# Minibinder mutants against D-amino acid aminotransferase

The target is D-amino acid aminotransferase from a Gemmatimonadota bacterium.

Target sequence: MSIVFLDGDFIQKDEAKISPDDRGFLLADGVYEVTPFYNGVPFSLDRHMARLERSLAWMRINYSLDGLEEIHKQLIRVNEFQDAPSSYVYVQITRGAAPRTHYFPQEDVEPTVYAFARTWQRPSPERWAQGFSPDDRT

Starting binder: MSIAEQLANDPGFTQKIKDVLESEGYDTDNIVINVFPIDDEEESEYLVIVFFNNDPDDMVVLYIDDDGEIQIVFR

All structures and binding changes here are predictions from a computational model, not measurements.

## 1. F36L + N54D

The F36L + N54D mutant scores below the starting design, which serves as the reference until a mutant surpasses it. Binder F36, on strand 1, lies against target Y32, E33 and V34, while loop residue N54 only grazes the surface around target G24. Leucine may cover less of that patch than the aromatic ring, but the model cannot place the mutant reliably, so its contacts are unknown.

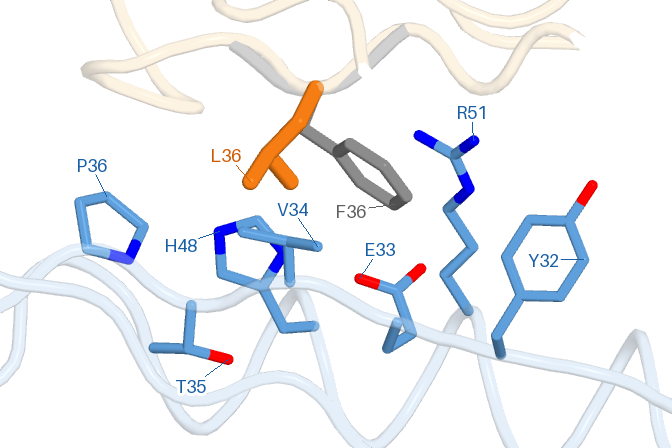
F36L overlaid on the reference pose near target Y32, E33 and V34, with the old side chain gray, the new one orange and target residues blue. Here and below, any dashes link polar atoms that lie close in one sampled model; some don't hold up in repeat predictions, and the text doesn't count them.

## 2. D40T + I49V + V73A

D40T + I49V + V73A is inferior by the score. In the reference, binder loop residue D40 forms a salt bridge with target R47 and a hydrogen bond to S44. Binder strand residues I49 and V73 touch target Y90 and P123, respectively. No dependable pose emerges, and either the lost charge or the shortened nonpolar side chains could be responsible.

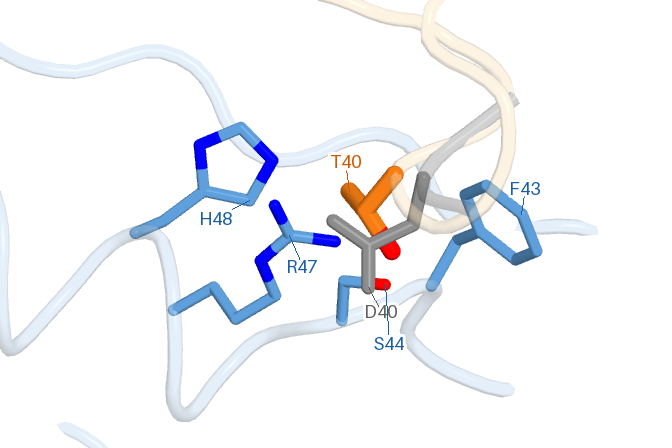
D40T overlaid on the reference pose beside target F43, S44 and R47.

## 3. E45D + D57L

With the loop mutations E45D + D57L, the binder scores below the reference. Binder E45 pairs with target R122, and the shorter aspartate may not reach as well. D57L removes a negative charge at the fringe of target K13 and Y114. The mutant's placement is uncertain, so both explanations are tentative.

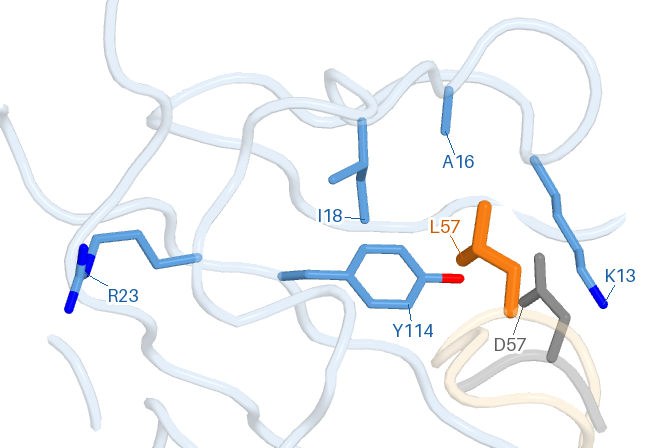
D57L with target K13, R23 and Y114.

## 4. E43Y + I49Y

The score rates E43Y + I49Y inferior to the reference. E43Y removes the binder loop carboxylate that pairs with target R47, while I49Y puts a larger, more polar group where strand 2 meets target Y90. Lost attraction and crowding are both plausible, with no trustworthy pose to distinguish them.

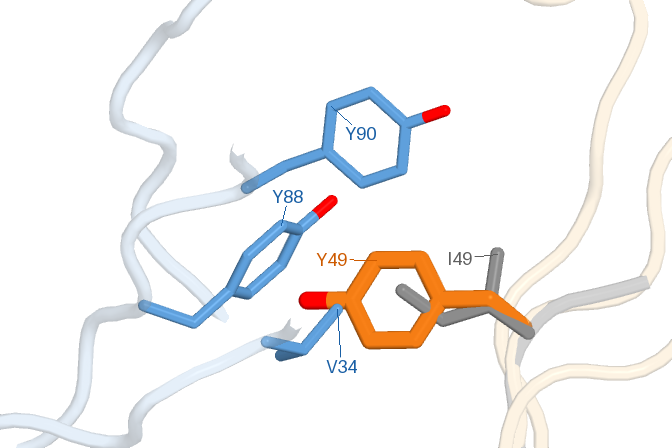
I49Y overlaid on the reference pose among target V34, Y88 and Y90.

## 5. F51Y + P56W + Y63E

F51Y + P56W + Y63E scores below the reference, and its binding mode is unresolved. Binder F51, on strand 2, rests on target L27 and Y90, and loop residue P56 skims target R23 and Q92. On strand 3, binder Y63 covers target W120, R122 and P123. Glutamate probably suits this largely nonpolar patch poorly, although the added hydroxyl or the bulky tryptophan could also contribute.

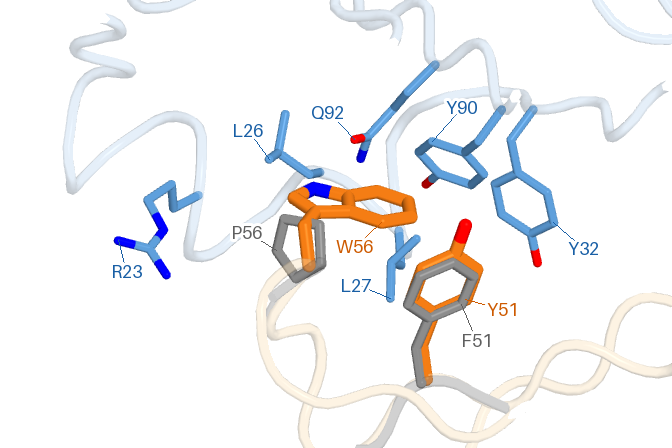
P56W and F51Y overlaid on the reference pose near target R23, L27, Y90 and Q92.

## 6. N54I + P56L

N54I + P56L scores about level with the reference and is not kept. Where binder P56 makes only glancing contact, L56 settles against target I18, F25 and Y114. In the same loop, I54 remains peripheral, now near target F25 and L26. Leucine seems a good match for this hydrophobic patch, so the contacts do not explain the lack of gain.

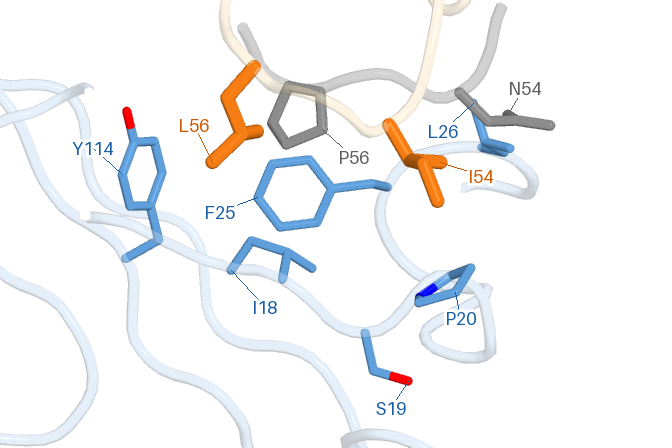
P56L and N54I near target I18, F25, L26 and Y114, with the old binder overlaid on the new pose.

## 7. A4L + N34S + D40K

By the score, A4L + N34S + D40K is inferior. Binder A4, in helix 1, has no consistent target contact, and N34S shortens a strand 1 side chain that touches target Y32. D40K turns the salt-bridge partner of target R47 into a like charge. Repulsion is a reasonable guess, though the mutant has no well-defined pose.

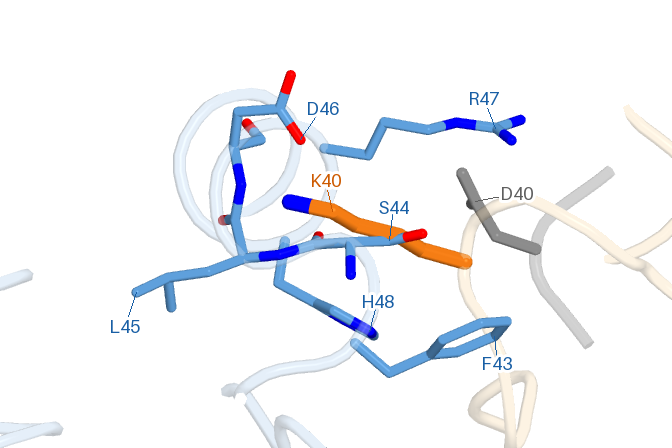
D40K overlaid on the reference pose beside target F43, S44 and R47.

## 8. E5K + P37A

The E5K + P37A mutant scores below the reference. Binder E5 in helix 1 and P37 in strand 1 both brush target R51. Lysine may be unwelcome near that arginine, and losing proline may loosen the binder's backbone. The model settles on no clear arrangement, and such light contacts explain little.

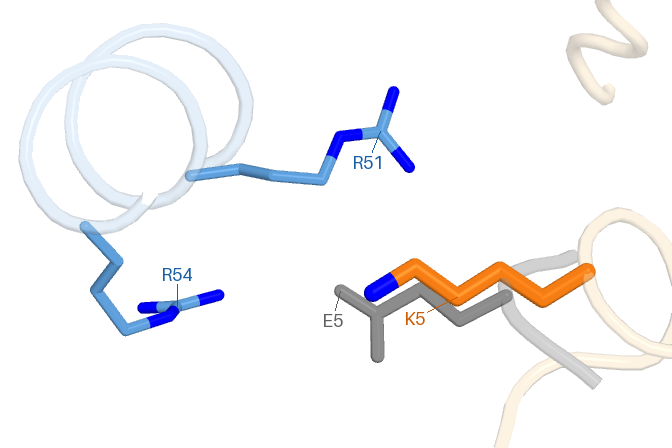
E5K with target R51 and R54.

## 9. E5D + F36G + F74M

E5D + F36G + F74M is inferior by the score, leaving the starting design as the reference. E5D keeps its charge, and F74M replaces the strand 4 ring that leans on target R118. F36G removes the side chain covering target Y32, E33 and V34 and may destabilize strand 1. The pose is again uncertain. Together with mutant 1, this suggests that binder F36 matters, though neither mutant isolates it.

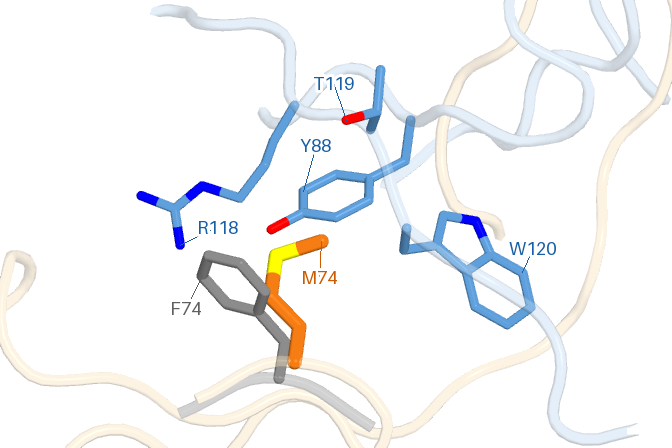
F74M overlaid on the reference pose near target Y88, R118 and W120.

## 10. N34Q + D57Q + Y63F

N34Q + D57Q + Y63F scores above the reference and replaces it. Binder Q34 still touches target Y32 and adds a hydrogen bond to Y90, presumably through its longer reach. Binder F63 retains target W120 and P123 but loses contact with R122, while binder Q57 stays at the rim. The new hydrogen bond is a plausible contributor, but the effects cannot be separated.

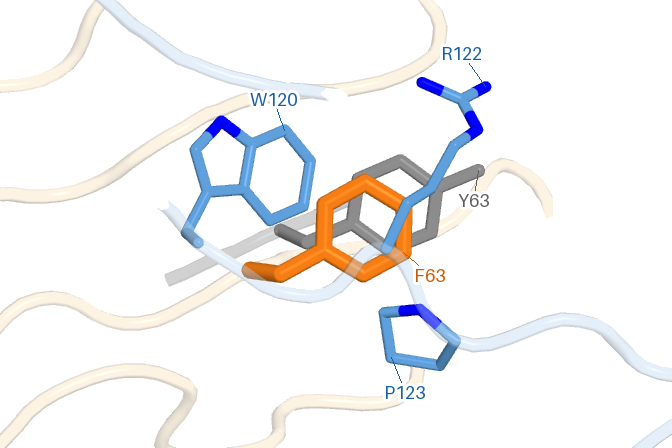
Y63F with target W120, R122 and P123.

## 11. V20T + P56L + R75Q

V20T + P56L + R75Q is far superior by the score, and all three mutations carry forward. Binder P56 touches target R23 in the reference, whereas L56 nestles among target F25, L26, Q92 and Y114. At the binder's C terminus, R75 has no stable contact, but Q75 hydrogen-bonds to target Y88 and R118. Position 20, in helix 2, stays off the interface.

Elsewhere, binder P37 and Q57 close in on target R51 and K13, respectively. Burying leucine and removing a positive charge near target R118 may both help. Since P56L also appears in the neutral mutant 6, any benefit may depend on the surrounding sequence.

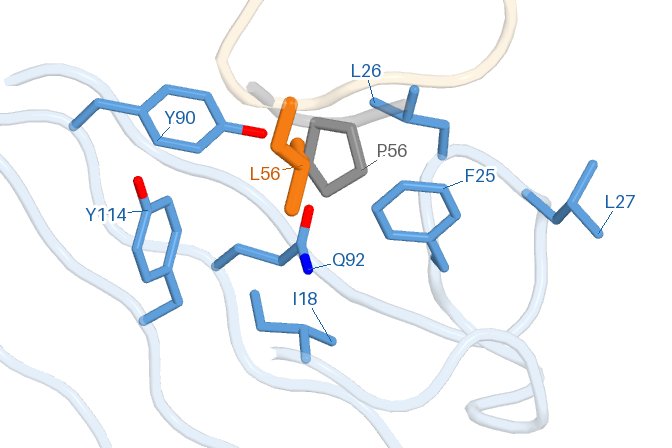
P56L among target F25, L26, Q92 and Y114.

## 12. D39G + F74A

The D39G + F74A mutant scores above the reference and takes its place. Binder F74 makes a backbone-to-backbone hydrogen bond with target Q121. In the mutant, binder V73 makes that bond instead, A74 sits against target W120, and binder V61 reaches target Y88. The smaller side chain may let strand 4 seat more snugly.

Loop position 39 remains marginal, near target F43, though glycine may relax the loop. The gain comes despite binder D40 losing its hydrogen bond to target S44 and salt bridge with R47, and binder Q75 losing its bond to target Y88.

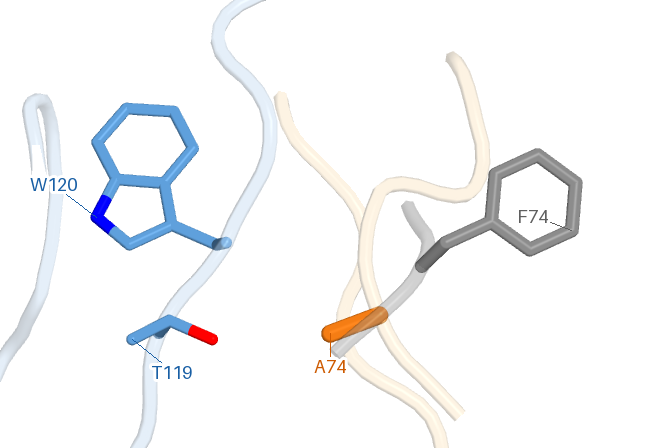
F74A with target T119 and W120.

## 13. G39E + I49F + V61L

G39E + I49F + V61L scores far below the reference. Both enlarged strand residues keep their partners, with binder F49 adding target V34 and binder L61 adding target W120, while E39 hardly engages. However, binder F36, P37 and I38 lose contact with target Y90, R51 and P36, respectively. Extra bulk in the middle of the sheet may lift that neighboring segment away, or losing glycine may strain its loop.

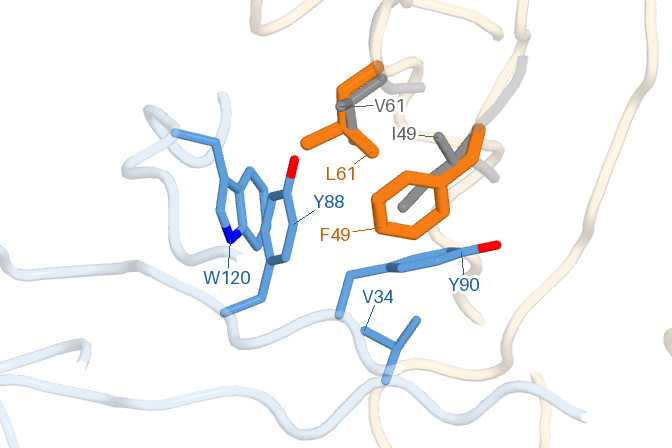
I49F and V61L among target V34, Y88, Y90 and W120.

## 14. I38L + N54G + F63Y

By the score, I38L + N54G + F63Y is far inferior. Binder loop residue 38 touches target P36 and W120 both before and after, and position 54 stays peripheral. Binder Y63 regains target R122, and binder D40 recovers its hydrogen bond to target S44. These contacts do not account for the drop, which might reflect leucine's different branching or a more flexible loop at G54.

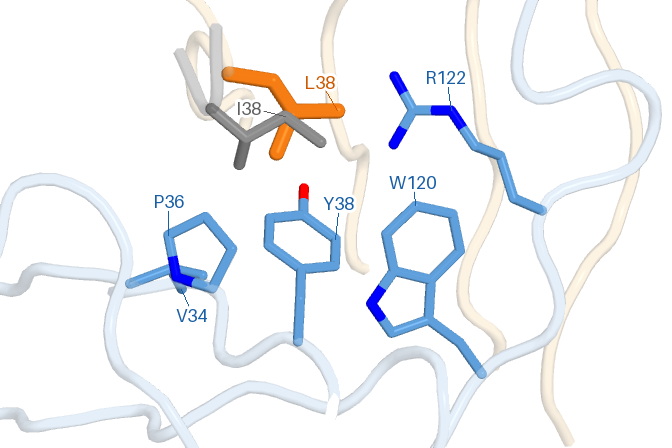
I38L with target P36, Y38 and W120.

## 15. I38F + E41Q

With I38F + E41Q, the binder scores far below the reference. Binder F38 still meets target P36 and W120, and loop position 41 has no lasting contact in either form. The losses lie elsewhere: binder L47 leaves target W120, binder I49 leaves target Y88, and the backbone bond to target Q121 disappears. The larger ring may wedge the sheet away, although the charge change at 41 cannot be excluded.

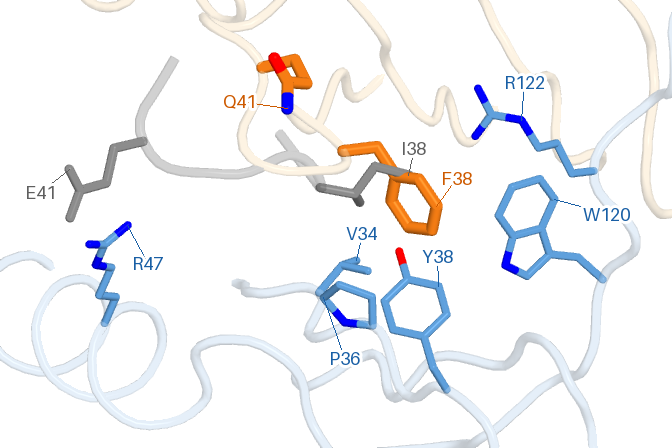
I38F and E41Q with target P36, Y38, R47 and W120.

## 16. K16R + M59D + F63Y

K16R + M59D + F63Y scores about even with the reference, which is retained. On strand 3, binder M59 lies across target F116 and R118, whereas D59 makes a salt bridge and a backbone hydrogen bond with R118. Binder Y63 adds a hydrogen bond to target R122, and position 16 in helix 2 stays clear of the target. The polar gains may simply offset the lost methionine packing.

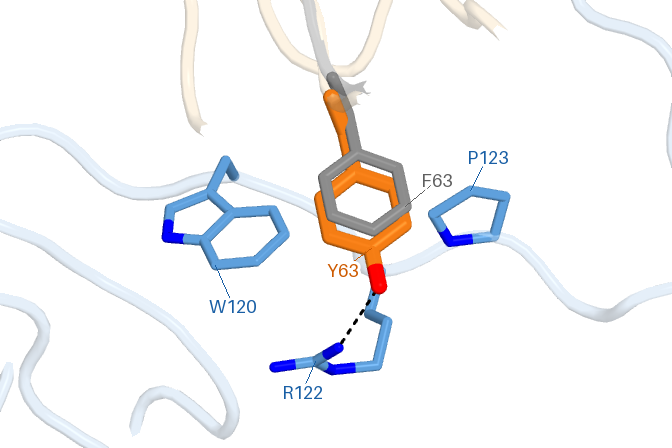
F63Y with target W120, R122 and P123.

## The resulting design

The best design is mutant 12, which scores far above the start and has a confidently predicted interface. It carries V20T + N34Q + D39G + P56L + D57Q + Y63F + F74A + R75Q.

Final binder: MSIAEQLANDPGFTQKIKDTLESEGYDTDNIVIQVFPIGDEEESEYLVIVFFNNDLQDMVVLFIDDDGEIQIVAQ

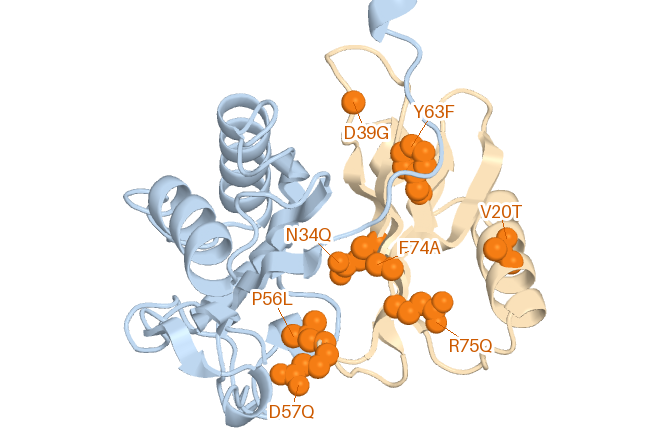
The final complex, with the target pale blue, the binder pale orange and side chains that differ from the start as orange spheres.

## What this target wants from a binder

The predictions favor a closely fitted hydrophobic sheet over target Y32, Y88, Y90 and W120. Binder F36, F51 and F63 supply aromatic rings, while I38, L47, I49 and V61 supply medium-sized aliphatic groups. Around this core, the preferred design has L56 against target F25 and Y114, Q34 hydrogen-bonded to target Y90, and neutral glutamines at 57 and 75. On strand 4, a small A74 accompanies the backbone bond from V73 to target Q121.

Every mutant combines mutations, so preferences at single positions are inferences. With that caution, the predictions favor keeping acidic binder residues near target R47, R51 and R122, and avoiding lysine at binder positions 5 and 40. They also argue against shrinking F36, replacing I38 with leucine or phenylalanine, or placing an aromatic ring at 49, where added contact can come with lost packing nearby.